Target, a spore coat protein from Staphylococcus: MILKSLNHVLYYRPSNKITEYELLTKYNPKFINRKCNLIQNQINEMYYLNQSHMTCDEVRGVVAVSYPIDKLVEWIIENKENLQKYKDRSKVNINILKEIISKYSKSDQIAIMTYMNSNGRFRPTQLIDRLCEDIFERTNQKRGQRFKEQERKRILSIMRMRKPINTMNKTKGA

Starting design, an 80-residue minibinder: SEDLDMFLDLIIDSLKRELDQPEPDPDEVLEIIEDLRPFLANPPIAALVYKKIDEIENEKIKKIVRELVDKLVEEIKKNQ

A model of the two together, with the target as the first chain:
Amino acid sequence: MILKSLNHVLYYRPSNKITEYELLTKYNPKFINRKCNLIQNQINEMYYLNQSHMTCDEVRGVVAVSYPIDKLVEWIIENKENLQKYKDRSKVNINILKEIISKYSKSDQIAIMTYMNSNGRFRPTQLIDRLCEDIFERTNQKRGQRFKEQERKRILSIMRMRKPINTMNKTKGA
Amino acid sequence: SEDLDMFLDLIIDSLKRELDQPEPDPDEVLEIIEDLRPFLANPPIAALVYKKIDEIENEKIKKIVRELVDKLVEEIKKNQ
Repeated sequence: MILKSLNHVLYYRPSNKITEYELLTKYNPKFINRKCNLIQNQINEMYYLNQSHMTCDEVRGVVAVSYPIDKLVEWIIENKENLQKYKDRSKVNINILKEIISKYSKSDQIAIMTYMNSNGRFRPTQLIDRLCEDIFERTNQKRGQRFKEQERKRILSIMRMRKPINTMNKTKGA
Repeated sequence: SEDLDMFLDLIIDSLKRELDQPEPDPDEVLEIIEDLRPFLANPPIAALVYKKIDEIENEKIKKIVRELVDKLVEEIKKNQ
């Protein structure tokens, strides 16, 4: 919904496959683990730093940190819960990937894992395109509905361009 | 850290690539932006994100990314 308030910037693009970004981030254990580690390190760093601030400036006694201790604790708990939700969702995504590729040949499964471990550097193009389509069909009914609607609009736009009343965008598309 | 810096570069570069398409996918843009959310609650890291946004050469893309990140930061502040 945020993006629709910027309607001059973004248009729907028809799609029947997930993007390579989604494949390499939501379905790649290496990316998931790196993101988890970064989030955990952030949580640890903030907790440690606030404890240090609570003990500084001893000339006048203990100086209270800028955050109330209750809000700091709430922040930490919330972020740990969100990290756990991310881990749980990531396990679901990895299982979806495994179920889909189990129907592929052993050679294709190895190629997909090589692609994932190389963060997309070794890209078997047709195999990755098929994988992106298969994941999309499994996971994205709402985007699939938007894809069908966009194709219908595109076809209707082409039909209207055969009746040239307005020359701007319609003639450029033909 | 260097690891964090490289991770943020990946996210920003992915945003630039998608927004540079003739018809960017808003669901893709939202997916990429959401990878920043866990880090924007940390003011030093949020500052690093804004610094990387300022380095974007394409002014149209820069404005879009800044607006999206600003909205995420506002959402995070509402929960603080």

The site combines a helical face of the target (Tyr21, Phe31, Lys35, Leu38, Ile39, Gln42) with its N-terminal loop, from Met1 to Arg13. The binder's first two helices cover the helical face, while its second and fourth meet the loop. All structures and binding changes described here are a computational model's predictions, not observations.

The first mutant, Leu30Glu, comes out behind the starting design in the prediction. Leu30, in binder helix 2, packs against target Leu3, whereas the glutamate only grazes target Met1 and Ile2, and the binder shifts. In this setting, the charged side chain apparently gains too little to replace a hydrophobic contact.

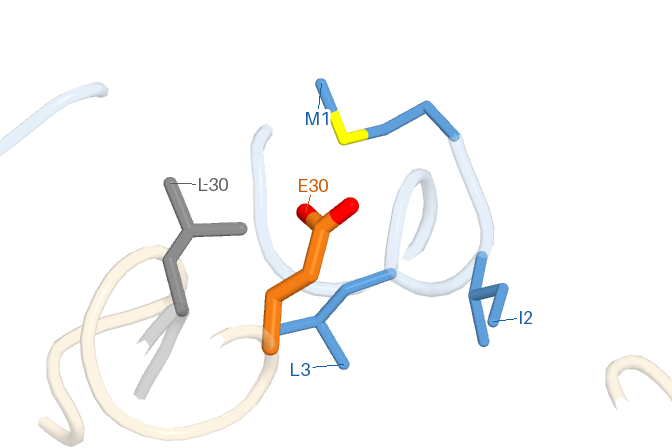
Leu30Glu beside target Met1, Ile2 and Leu3, with the old side chain gray, the new one orange and target residues blue. Throughout, dashed lines are the polar contacts of just the one model drawn; the description keeps to bonds found in a majority of the models.

Leu4Ile, Leu30Thr and Leu68Ala together also rank lower, and the model cannot place the binder reliably. Binder Leu30 and Leu68 both rest on target Leu3, so shrinking them may leave it poorly covered, though no substitution can be blamed individually.

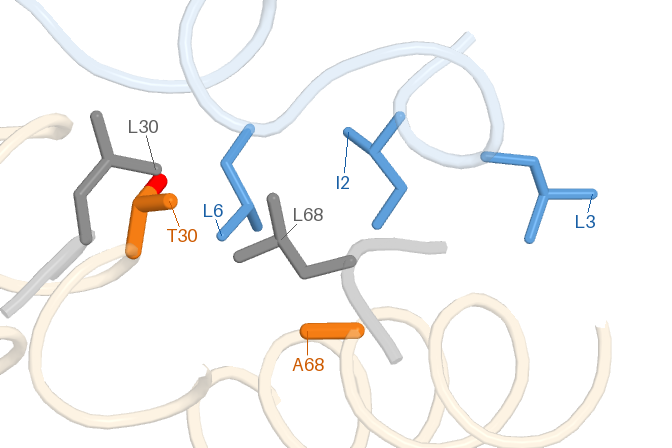
Leu68Ala and Leu30Thr near target Ile2, Leu3 and Leu6.

With Lys71Glu, predicted binding is improved. The lysine, in binder helix 4, hardly reaches target Ile2 and Ser5; the glutamate packs against Ser5 and hydrogen-bonds to its side chain and backbone. A carboxylate can accept hydrogen bonds where lysine only donates, which probably explains the gain. This becomes the best design so far.

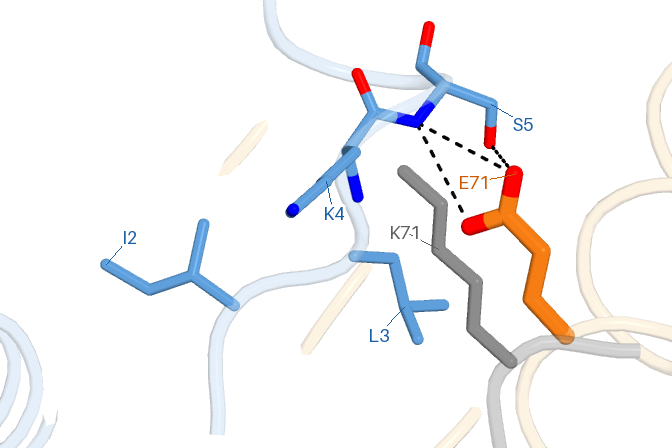
Lys71Glu beside target Ile2, Leu3, Lys4 and Ser5.

Adding Asp3Met, Pro26Ala and Phe39Gly puts the design far behind in the prediction, with no dependable pose. Binder Pro26 had packed against target Leu10, and Phe39 against target Leu38 and Ile39. Glycine removes that aromatic cover and tends to weaken a helix, making it a plausible but unproven cause.

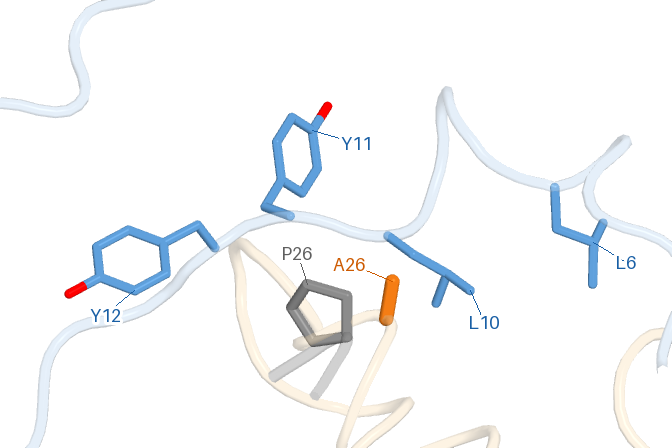
Pro26Ala near target Leu6, Leu10, Tyr11 and Tyr12.

Glu34Asp leaves predicted binding essentially unchanged. Neither acid holds a lasting target contact from this spot in binder helix 2, so shortening it seems to matter little, although the pose moves. Glu34 stays.

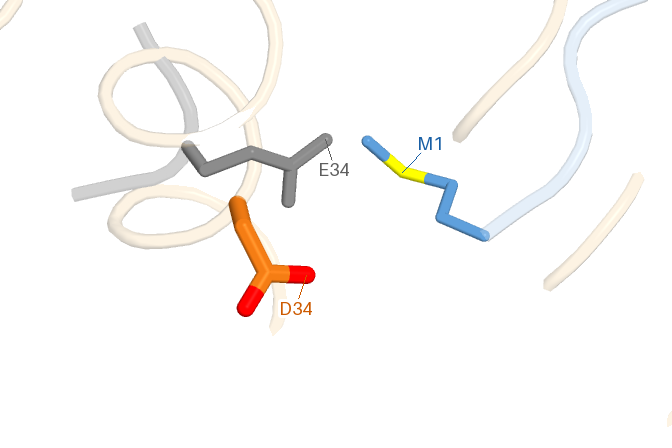
Glu34Asp near target Met1.

The mutant combining Glu28Met, Phe39Gln and Glu75Pro ranks far lower. In a shifted pose, binder Met28 still touches target Thr19 but loses the hydrogen bond to it. Binder Gln39 bonds to target Gln42 instead of covering Leu38 and Ile39. Pro75 makes no steady contact and could distort binder helix 4. Any of these might contribute.

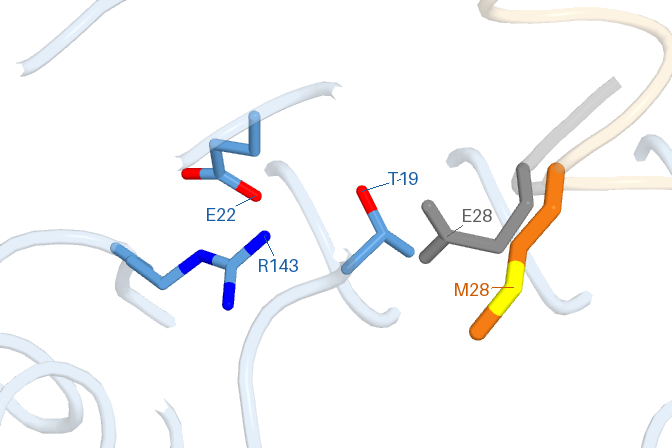
Glu28Met with target Thr19, Glu22 and Arg143.

Asp25Asn alone greatly reduces predicted binding. This binder loop residue trades a salt bridge with target Arg143 for packing on Tyr12. The pose shifts, and binder Glu18 and Glu28 lose their links to target Arg13 and Thr19. Glu34Asp also loses the Arg143 bridge without penalty, so that bridge alone does not explain the drop.

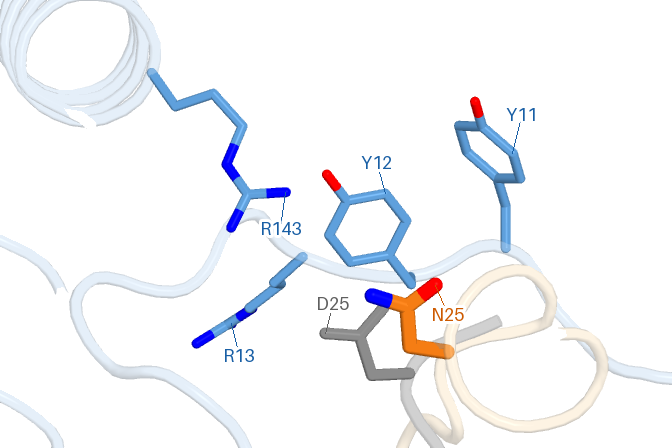
Asp25Asn among target Tyr11, Tyr12, Arg13 and Arg143.

Glu34Tyr ranks about level with the best design so far. Unlike the glutamate, the tyrosine reaches the target, packing on Phe147 and Glu151 and hydrogen-bonding to Glu151 and Arg154. But the binder moves and its Leu30 leaves target Leu3, so gains and losses may cancel. The substitution is not kept.

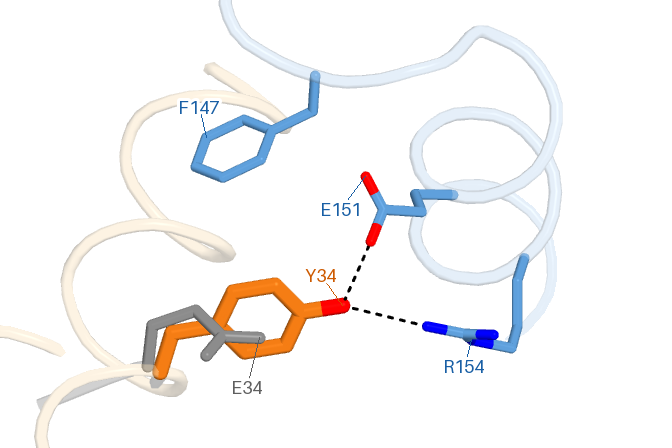
Glu34Tyr with target Phe147, Glu151 and Arg154, the old binder laid onto the new pose.

Predicted binding is reduced by Asp3Tyr, Met6Glu and Pro38Ile. Locally they look productive: binder Tyr3 packs on target Arg34, Glu6 forms a salt bridge with it, and Ile38 spreads across target Ile39, Gln42, Trp75 and Asn79. However, the backbone hydrogen bonds at binder positions 3 and 38 disappear, as do the salt bridges to target Arg13 and Arg143. The new contacts apparently fail to compensate.

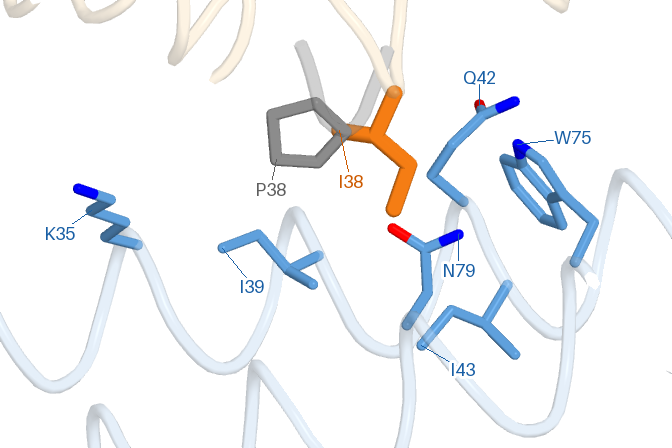
Pro38Ile facing target Lys35, Ile39, Gln42, Ile43, Trp75 and Asn79.

Pro26Lys comes out ahead in the prediction. At the start of binder helix 2, lysine keeps the proline's packing on target Leu10 and adds a backbone-to-backbone hydrogen bond with target Tyr11. Nearby, binder Pro24 and Glu23 gain backbone hydrogen bonds with target Tyr11 and Arg13. Proline lacks an amide hydrogen, so replacing it may let this segment pair with the target loop. Lys26 joins Glu71 in the best design so far.

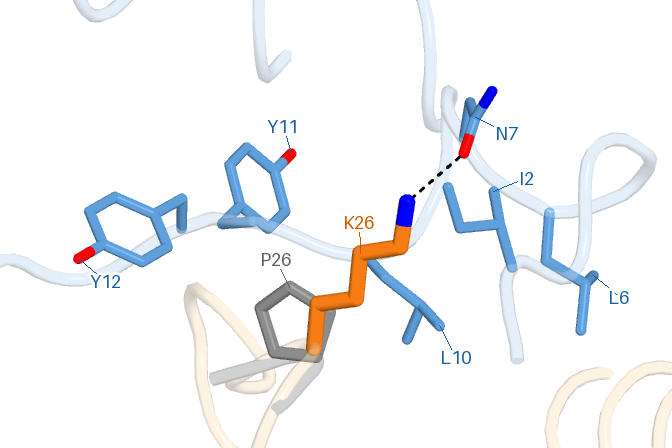
Pro26Lys beside target Ile2, Leu6, Asn7, Leu10, Tyr11 and Tyr12.

Glu28Asn ranks lower. In binder helix 2, the glutamate now packs against target Thr19 and Tyr21, while the shorter asparagine reaches only Thr19. Binder Ile11 also slips off target Phe31. Lost reach may be the cost, though the charge changes too.

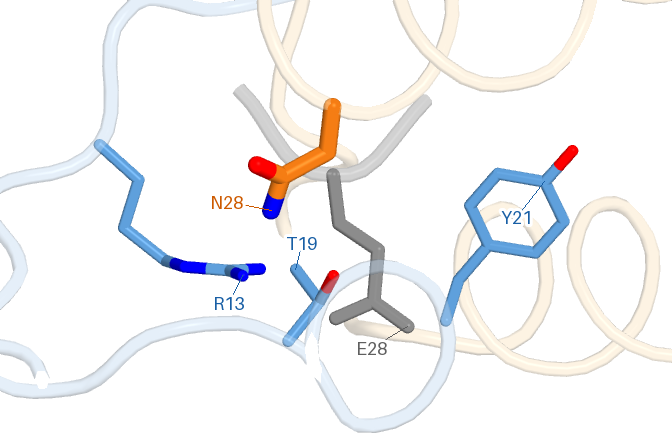
Glu28Asn near target Arg13, Thr19 and Tyr21.

Glu23Ala, Leu30Gln and Ala41Gln fall far behind in the prediction. Binder Ala23 still touches target Tyr11 but loses the backbone bond to Arg13. Binder Gln30 exchanges packing on target Leu3 for hydrogen bonds to the Met1 and Leu3 backbone, and Gln41 bonds to target Asn79. Some helix 1 packing on the target is also lost. The contacts do not single out a cause.

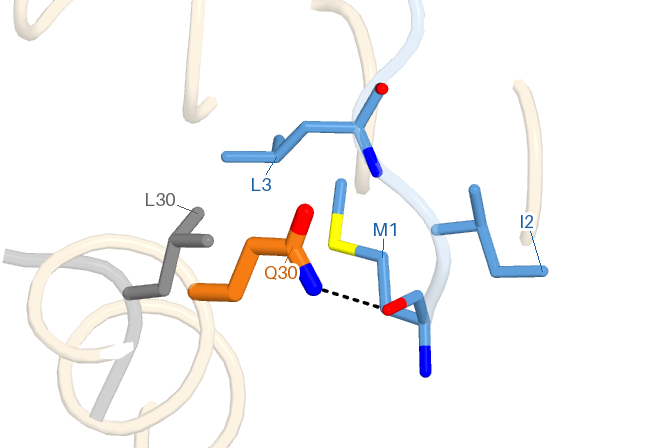
Leu30Gln beside target Met1, Ile2 and Leu3.

Leu10Phe, Leu30Glu and Glu31Met together rank higher. In binder helix 1, Phe10 extends the leucine's contact with target Phe31 to Tyr21 and Thr25. Binder Met31 gives up a hydrogen bond to target Thr19, but removes a negative charge beside target Glu22 and packs on Tyr21, Glu22 and Lys26. Binder Glu30 now lies along target Met1, Ile2 and Leu3, hydrogen-bonding to the Leu3 backbone. Since Leu30Glu ranks lower in the starting design, it either depends on its new neighbors or is carried by the other substitutions. All three enter the best design so far.

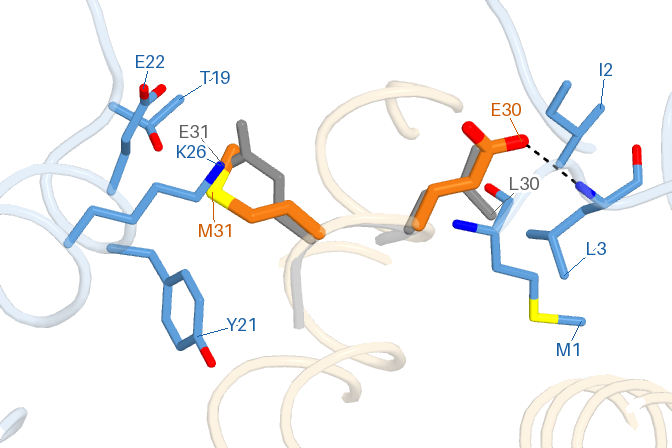
Glu31Met and Leu30Glu with target Met1, Ile2, Leu3, Thr19, Tyr21, Glu22 and Lys26.

With Phe7Trp, predicted binding is sharply reduced. Phe7, in binder helix 1, sits among target Phe31, Arg34, Lys35 and Leu38. Tryptophan keeps all but Arg34, and binder Asn42 loses its hydrogen bond to target Gln42. The larger ring may fit poorly, but these modest changes do not account for so large a drop.

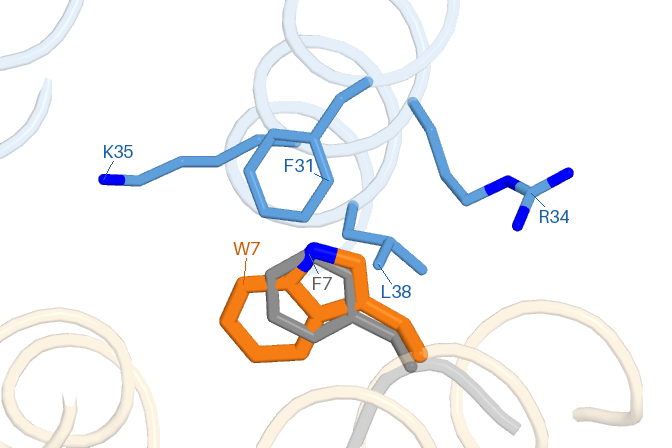
Phe7Trp among target Phe31, Arg34, Lys35 and Leu38.

Leu4Gln, Glu18Arg and Pro22Leu rank far lower and yield no reliable pose. Binder Leu4 had packed on target Leu38, Glu18 had paired with target Arg13, and Pro22 had only brushed target Tyr11. Charge repulsion at Arg13 and a polar group against Leu38 are both plausible liabilities, but their effects are not separated.

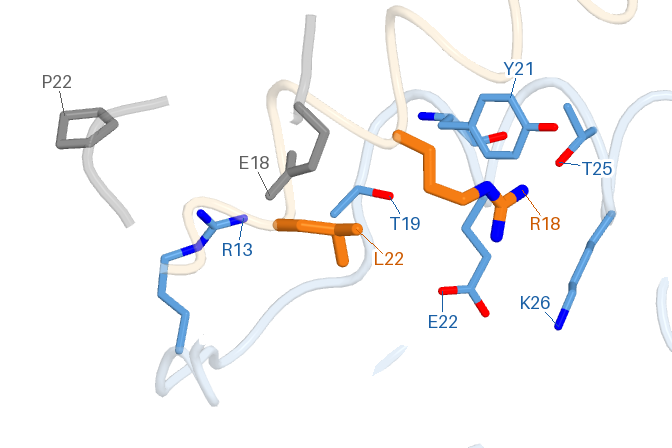
Glu18Arg and Pro22Leu, laid onto the earlier design's pose, near target Arg13, Thr19, Tyr21, Glu22, Thr25 and Lys26.

The best design overall carries Leu10Phe, Pro26Lys, Leu30Glu, Glu31Met and Lys71Glu. It ranks far higher than the start in the prediction, with a confidently modelled interface.

Final design: SEDLDMFLDFIIDSLKRELDQPEPDKDEVEMIIEDLRPFLANPPIAALVYKKIDEIENEKIKKIVRELVDELVEEIKKNQ

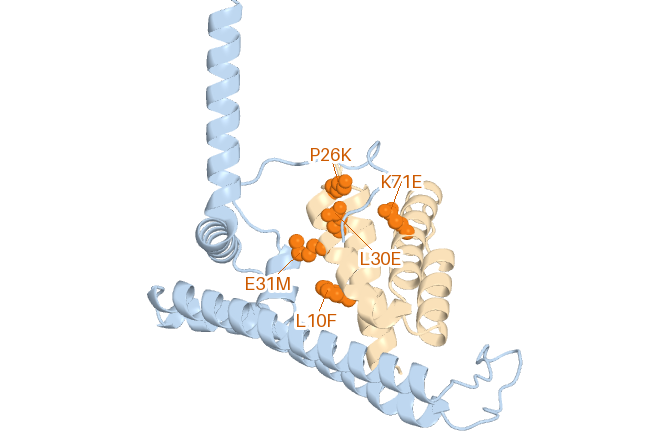
The final complex, with the target pale blue, the binder pale orange and side chains that differ from the start as orange spheres.

On the target's helical face, the predictions favor hydrophobic cover. Binder Phe7, Phe10 and Ile11 surround target Phe31, Leu4 and Phe39 cover target Leu38, and Met31 and Ile32 meet target Tyr21. Phe10 and Met31 are supported only as part of a combination.

Along the target's N-terminal loop, they favor hydrogen bonding, especially to the backbone. That means glutamate at binder position 71 for target Ser5, and lysine rather than proline at 26 for pairing with target Tyr11, while binder Leu68 packs on target Leu3. The best design also keeps acids at binder positions 18, 25 and 28, near target Arg13 and Thr19.

The predictions argue against tryptophan at binder position 7 and asparagine at 25 or 28. Less directly, they warn against removing Phe39 or reversing the charge at 18. Position 30 appears to depend on context, and the substitutions tried at 34 bring no gain. Added contacts deserve caution when they come at the expense of existing ones.